User: What surface does this 69-residue minibinder cover on its target, an N-acetyltransferase domain-containing protein?
Target: MQIKQGGLTTSAVISLLTEHHQDMLQHSPVDSVHALDLTALQAENISFWSLWSNDELAGCGAMQELDKDHAEIKSMRTAKGHLRTGVAETMLRHILVEAKKRGYRKVSLETGTQAAFLPAHRLYLKFGFQVCQPFANYQDDPYSTFMSKSL
Starting binder: DQYEEAEELFKNLRERGYSIEEAFAYFERMIRSVDDDMDDDDIKFAKALEEYMVERYGKEYKEYLKSRQ

Folding the sequences together gives this model.
Amino acid sequence: MQIKQGGLTTSAVISLLTEHHQDMLQHSPVDSVHALDLTALQAENISFWSLWSNDELAGCGAMQELDKDHAEIKSMRTAKGHLRTGVAETMLRHILVEAKKRGYRKVSLETGTQAAFLPAHRLYLKFGFQVCQPFANYQDDPYSTFMSKSL
Amino acid sequence: DQYEEAEELFKNLRERGYSIEEAFAYFERMIRSVDDDMDDDDIKFAKALEEYMVERYGKEYKEYLKSRQ
């Protein structure tokens, strides 16, 4: 598996992000599903990576700088054909290595309560994340869980 | 083991200000997210979540389940 930085204009990446957003809308109230904004993912304070296996897109993930010491993991997705193959773990490990290299002291994330909630939550717990209060501009929401890890 | 993992999660939720009922609801959302195609380890963890609630909070958990009907 190979990680590439960038690639938001690649049709495979756009399709993956679009499919996941629509699946979330089918299984969660619209007010609880945070809007997908492909333009916002291109912002200078966001790093985006894609994970490829034999020229097939396997997954993606992003990191947004919230301040000098704090980053947020966003847009973690695994392609349907690559579920349960270690894609999310590989991406998470990569992002945490990058966050440490950049000198962040804390990494946070928001995760939903939709399908696959348990495996995602356990993955974050395995990497030392703990449930926390909403951060940045997030508000408390029964369809969202907030987690953070100190680096 | 998965039981210790469930205990640590429950304690983390309580430290974060979740009431016992809110922590039960959190565990039940995790349990409901499991399907038969998941990793056996994840399925065992979902079982451990329920076992923890029954063994540690049996009476409160039974009352919680009744209130949801």

Advisor: Its three helices cover a helical patch around target Leu118, His121 and Arg122, and reach the loops holding Thr113 and Val131. No binder here has been made or tested, so all structures and binding effects are predictions. Each design builds on the best so far, called the reference, and is compared with it.

User: So if I introduce R16K and R29H, does binding go down?

Advisor: Yes, predicted binding drops, and the reference stays. Binder Arg16 lies along target Val131, Cys132 and Gln133, hydrogen bonding to the Cys132 backbone, while binder Arg29 touches target Thr113. The shorter replacements may lack the necessary reach, but the variant has no reliable pose to show this.

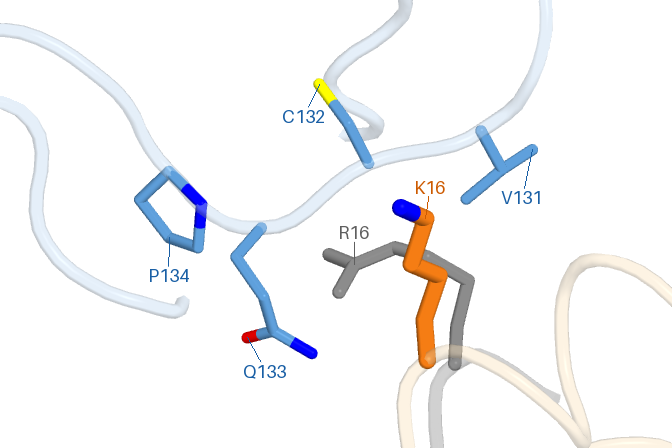
R16K, with the old side chain gray, the new one orange, and target Val131 to Pro134 blue. Dashes in these pictures mark polar contacts in a single prediction; only those that persist from model to model count as bonds in the text.

User: Does the Y26R variant enhance binding to the target?

Advisor: Yes, it greatly enhances predicted binding and becomes the reference. Binder Tyr26, in helix 2, rests against target Phe117, His121 and Thr145, with a hydrogen bond to His121. Arginine instead forms a salt bridge with target Asp140, meets Pro142 and hydrogen bonds to the Asp141 and Ser144 backbones. A long, positive hydrogen-bond donor seems well suited to this acidic loop. Binder Arg16 and Tyr18 also gain contacts with target Asp140.

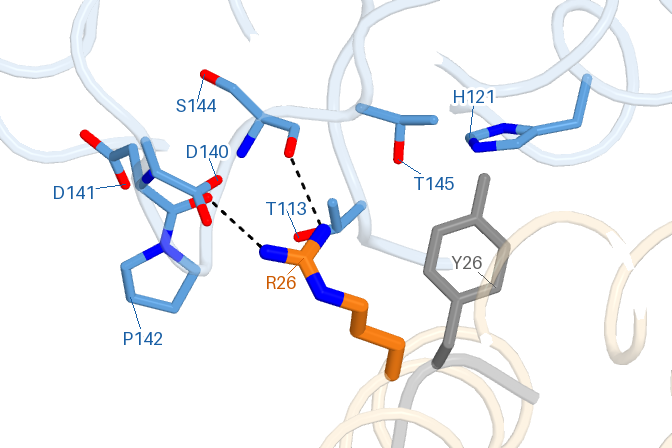
Y26R among target His121, Asp140, Asp141, Pro142 and Ser144.

User: Do E5R, N12E and S33N reduce the binder's affinity?

Advisor: Yes, they sharply reduce predicted affinity and are discarded. In the reference, binder Glu5 pairs with target Arg122, while binder Asn12 and Ser33 hydrogen bond to the target backbone at Val131 and Ala115, respectively. Reversing the charge at position 5 could create repulsion, but the new pose is uncertain and no substitution is isolated.

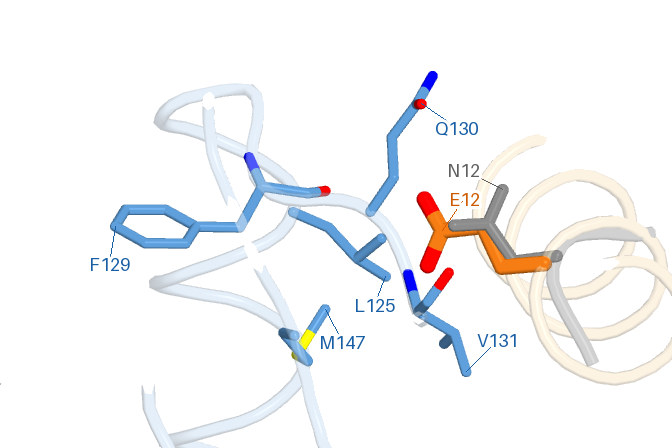
N12E laid onto the reference pose, near target Gln130 and Val131.

User: If I introduce M30Y and M38Q, does binding go down?

Advisor: Yes, it drops steeply in the prediction, so both methionines stay. Binder Met30 nestles against target Leu118 and His121, whereas binder Met38 only grazes target Ala115 and Leu118. A rigid ring may fit poorly where flexible Met30 sits, although no dependable pose supports that inference.

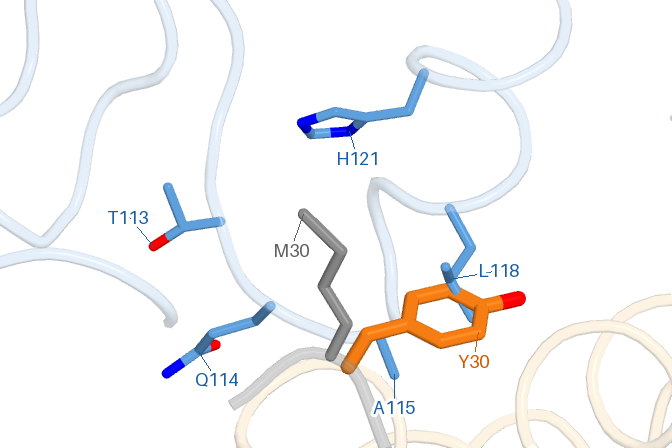
M30Y overlaid on the reference pose, beside target Thr113, Leu118 and His121.

User: Does S33T enhance binding?

Advisor: No, it greatly reduces computed binding, and the reference is unchanged. Threonine keeps serine's hydrogen bond to the target Ala115 backbone and adds contact with Gln114. These contacts do not explain the loss.

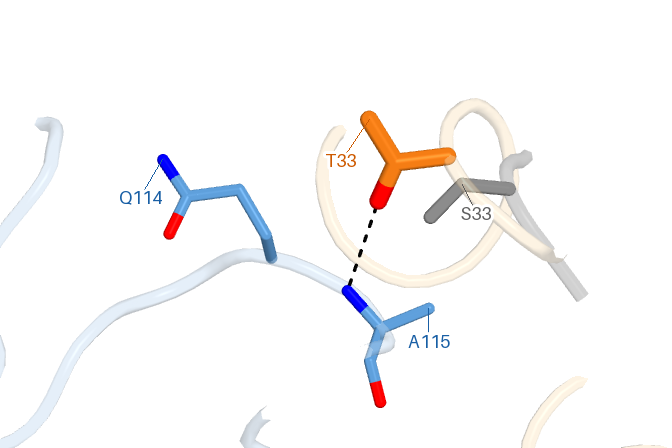
S33T beside target Gln114 and Ala115.

User: Do D41W and F45Y reduce affinity?

Advisor: Yes, predicted affinity falls a long way, and neither is kept. In binder helix 3, Asp41 forms a salt bridge with target Arg122, and binder Phe45 leans on target Leu118 and Arg122. Tryptophan removes a charge and tyrosine adds a polar group to a packing ring. Either might hurt, but the variant cannot be placed with confidence.

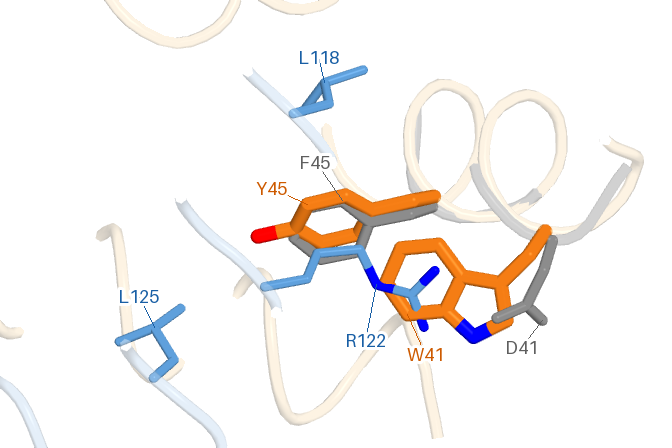
F45Y and D41W laid onto the reference pose, near target Leu118, Arg122 and Leu125.

User: So if I introduce R16A, S33T and V34A, does binding go down?

Advisor: No, predicted binding goes up, and all three enter the reference. Binder Ala16 gives up arginine's salt bridge to target Asp140, but still touches Val131 and Cys132 and makes a backbone hydrogen bond with Gln133. Binder Tyr18 leaves target Asp140 for that same stretch, perhaps using the space freed. Binder Thr33 again meets target Gln114 and Ala115, and position 34 stays peripheral. Since S33T alone is unfavorable, the gain presumably depends on one or both of its companions.

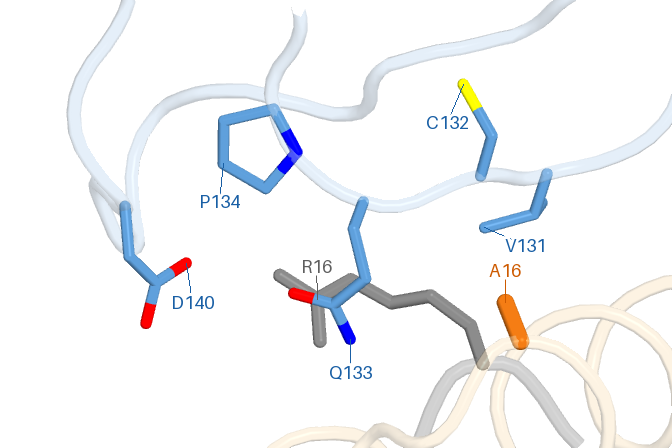
R16A near target Val131, Cys132, Gln133 and Asp140.

User: Does the variant with Y18L and R29F enhance binding?

Advisor: No, modelled binding is much weaker, so it is set aside. Leucine at 18 loses tyrosine's packing and its hydrogen bond to the target Cys132 backbone. Phenylalanine at 29 still covers target Thr113, Gln114 and Tyr143, but cannot make arginine's hydrogen bonds to Thr113 and the Pro142 backbone. Binder Arg26 also loses its salt bridge. Lost polar contacts plausibly contribute.

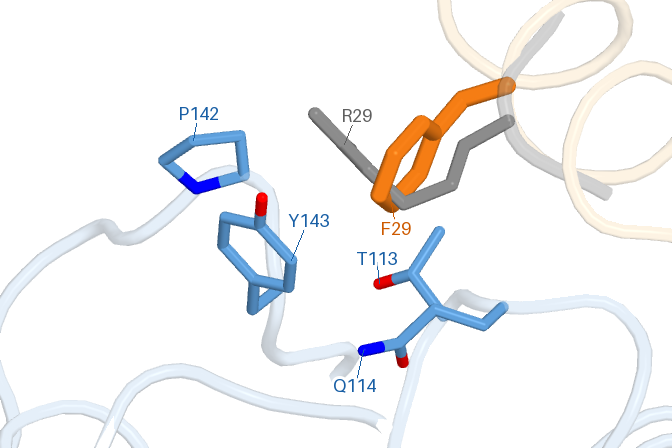
R29F among target Thr113, Gln114, Pro142 and Tyr143.

User: Does A46Y reduce affinity?

Advisor: Yes, it greatly reduces expected affinity, and alanine stays. Both side chains only brush target Leu118, but binder Leu9 and Asp42 lose contact with target His121 and Pro119, respectively. The added bulk may shift how the helices sit.

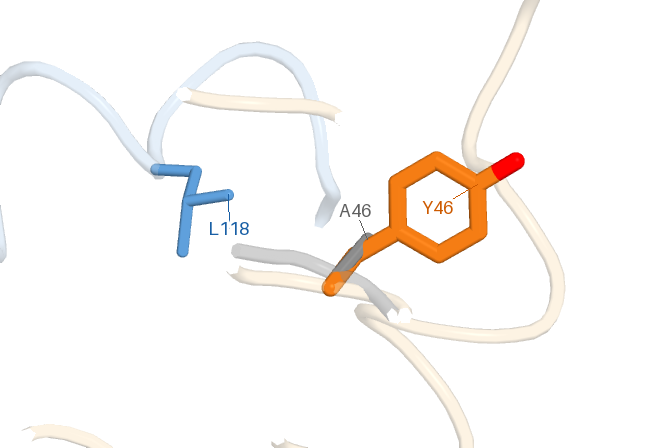
A46Y beside target Leu118.

User: If I introduce D41E, does binding go down?

Advisor: No, predicted binding holds about steady, and the reference keeps Asp41. Either acid pairs with target Arg122, suggesting that side-chain length has some latitude here, although binder Asp42 loses its own bridge to that arginine.

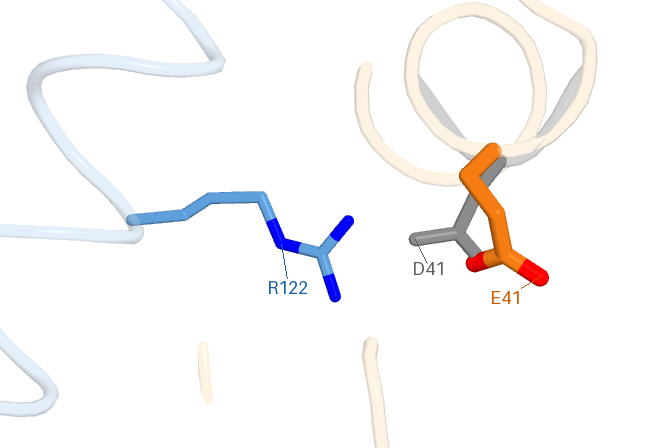
D41E beside target Arg122.

User: Does R29Y enhance binding?

Advisor: No, it strongly reduces predicted binding, so Arg29 stays in the binder. Tyrosine preserves the packing but trades hydrogen bonds with target Thr113 and Pro142 for one to the His27 backbone. Binder Met30 also loses its backbone bond to target Thr113 and its contact with His121. An aromatic ring seems a poor substitute for arginine's flexible, multiple-donor side chain here.

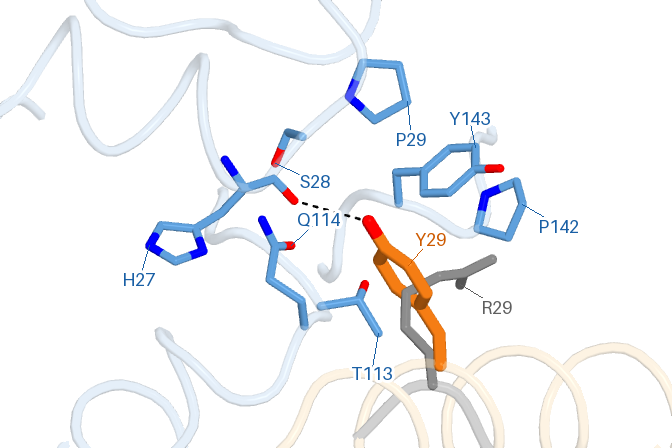
R29Y among target His27, Thr113, Gln114, Pro142 and Tyr143.

User: Do A16M and Y18F reduce affinity?

Advisor: Yes, computed affinity is far lower, and both are dropped. Binder Ala16 and Tyr18 share the target stretch from Val131 to Gln133. Methionine could crowd it, and phenylalanine lacks the hydroxyl for bonding to the Cys132 backbone, but without a trustworthy pose both explanations are tentative.

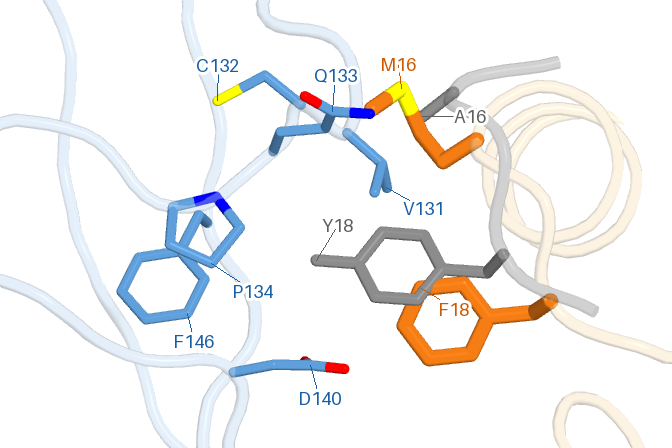
A16M and Y18F near target Val131, Cys132 and Gln133.

User: So if I introduce E22W and L49E, does binding go down?

Advisor: Yes, it is predicted to drop heavily, and the reference stands. Binder Glu22 sits near the like-charged target Asp140, and binder Leu49 skims target Leu118. Any relief of repulsion may be outweighed by tryptophan's bulk or by a new charge near a nonpolar patch. The variant's placement is too uncertain to tell.

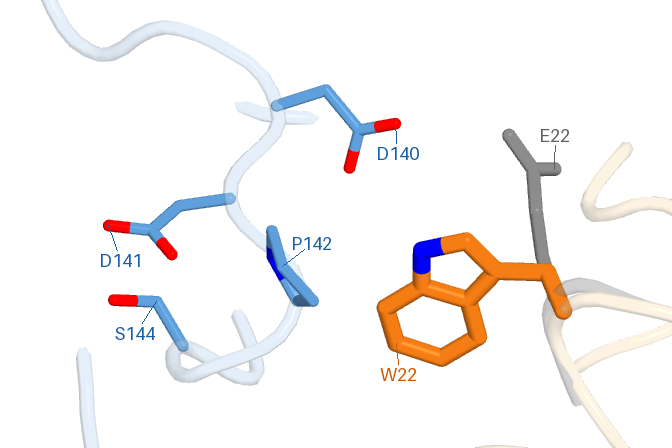
E22W near target Asp140, Asp141, Pro142 and Ser144.

User: Does F45L enhance binding?

Advisor: No, it reduces predicted binding and is not kept. Phenylalanine spans target Leu118 and Arg122, whereas leucine reaches only Arg122. Binder Leu9 also loses target Leu125, and binder Arg29 its bond to target Pro142. The broader ring probably fills this patch better.

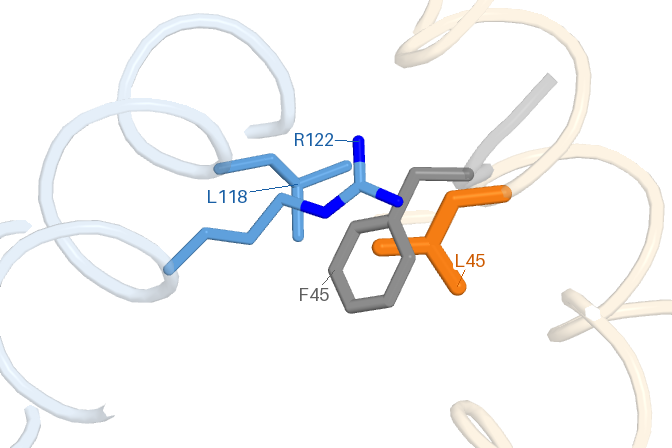
F45L beside target Leu118 and Arg122.

User: Do L13Y and D39P reduce affinity?

Advisor: No, they raise predicted affinity, and this design becomes the reference. Binder Tyr13 keeps leucine's contact with target Val131 and extends to Thr145, adding packing and a hydrogen bond. Binder Pro39 still touches target Arg84 but gives up aspartate's salt bridge. Tyrosine's reach or a stiffer binder loop could be responsible, and neither is isolated.

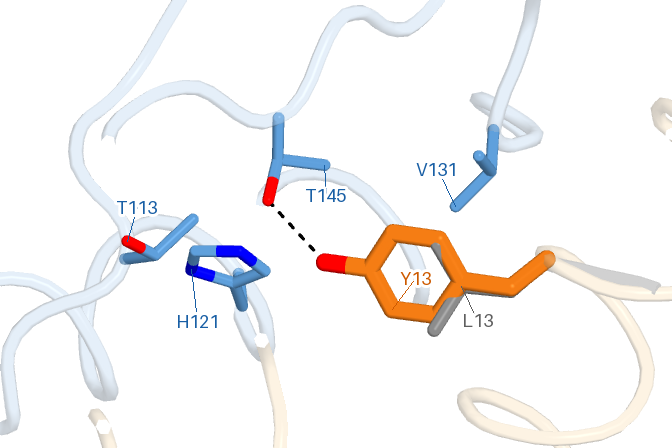
L13Y among target Thr113, His121, Val131 and Thr145.

User: If I introduce E8K, Y13L and R29K, does binding go down?

Advisor: Yes, modelled binding drops sharply, and none is retained. Leucine at 13 loses target Thr145, while lysine at 29 keeps its packing but misses the hydrogen bond to target Pro142. Position 8 hardly meets target Leu125 either way, so the other two are likelier causes.

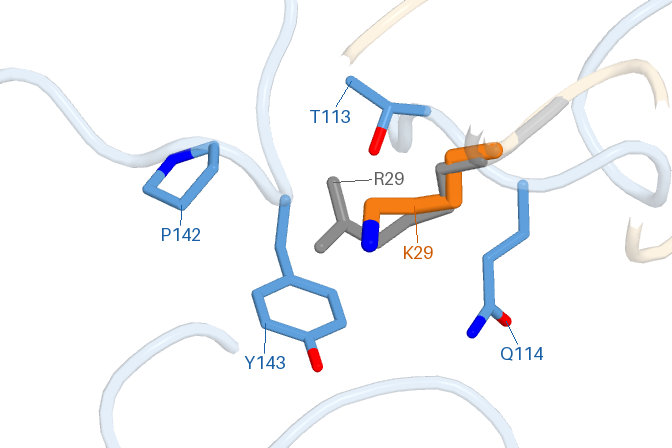
R29K among target Thr113, Gln114, Pro142 and Tyr143.

User: Does A46V enhance binding?

Advisor: No, it reduces expected binding, so alanine remains. Valine makes no more than alanine's glancing contact with target Leu118. Binder Asp42 trades target Pro119 for a salt bridge with Arg122, which binder Gln2 no longer contacts. As with tyrosine, extra bulk may disturb the fit indirectly.

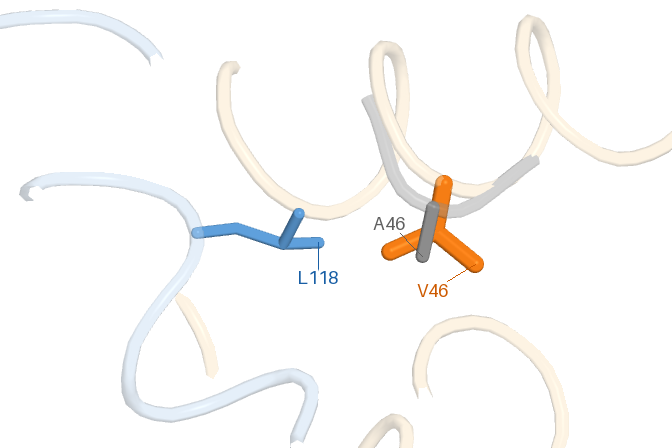
A46V beside target Leu118.

User: Does Q2L reduce affinity?

Advisor: No, it leaves predicted affinity about as is, and the reference keeps Gln2. Leucine largely loses glutamine's contact with target Arg122, and binder Asp41 loses its bridge there too. Neither contact appears essential in this setting.

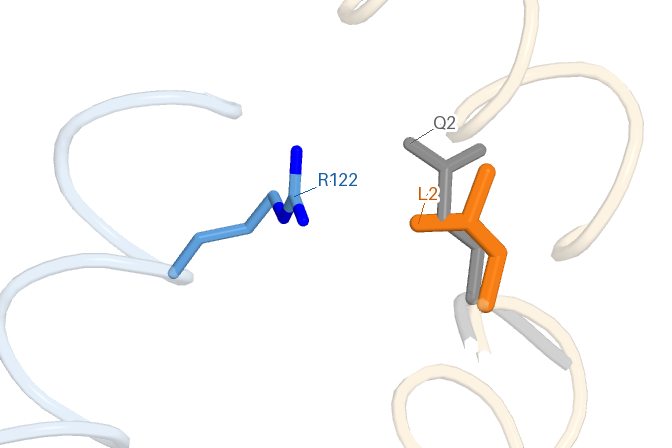
Q2L beside target Arg122.

User: So if I introduce E5Y, E8M and N12I, does binding go down?

Advisor: Yes, predicted binding falls steeply, and the reference holds. Binder Tyr5 and Met8 both settle against target Leu125, but binder positions 5 and 41 lose their salt bridges to target Arg122, even as binder Asp42 gains one. Isoleucine at 12 keeps asparagine's packing without its hydrogen bond to the target Val131 backbone. The extra nonpolar contact apparently cannot repay these losses.

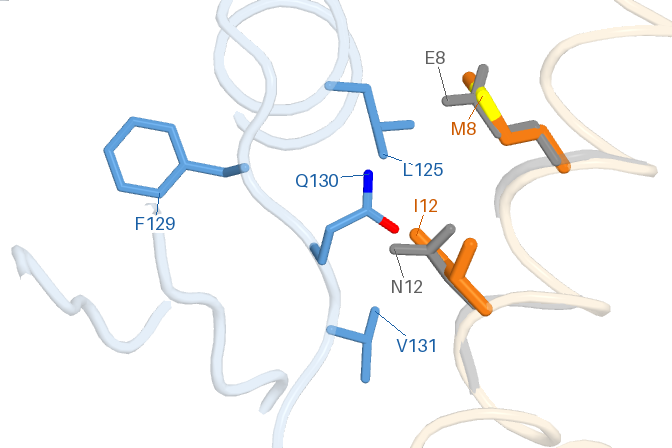
N12I and E8M near target Leu125, Phe129, Gln130 and Val131.

User: Which design comes out best, and what does this target want?

Advisor: The best carries L13Y, R16A, Y26R, S33T, V34A and D39P. Its interface is confidently modelled, and it is predicted to bind far better than the start.
Its sequence: DQYEEAEELFKNYREAGYSIEEAFARFERMIRTADDDMPDDDIKFAKALEEYMVERYGKEYKEYLKSRQ

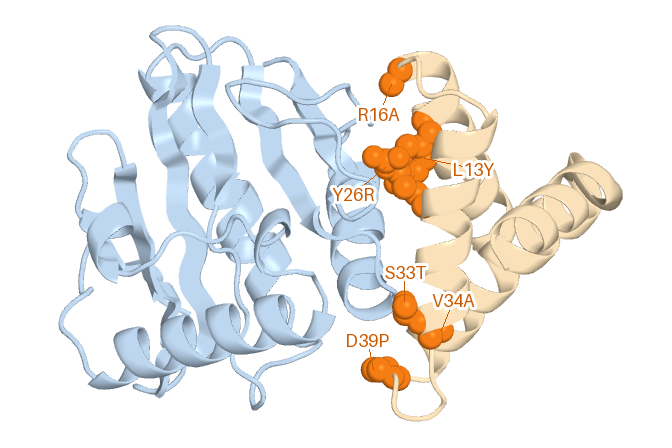
The final complex, with the target pale blue, the binder pale orange and the changed side chains as orange spheres.

The predictions favor arginine at binder positions 26 and 29, supplying hydrogen bonds to the target loop that includes Asp140 and Pro142. Y26R is the clearest single gain. Along the target stretch from Val131 to Gln133, they favor binder Asn12, Tyr13, a small residue at 16 and Tyr18, though that evidence comes from combined substitutions. Binder Met30 and Phe45 provide nonpolar cover for target Leu118, and acids at binder positions 5 and 41 face target Arg122, with either acid serving at 41.

The predictions argue against enlarging binder Ala46, shrinking Phe45 to leucine, introducing S33T on its own, or exchanging hydrogen bonds to the target backbone for packing alone.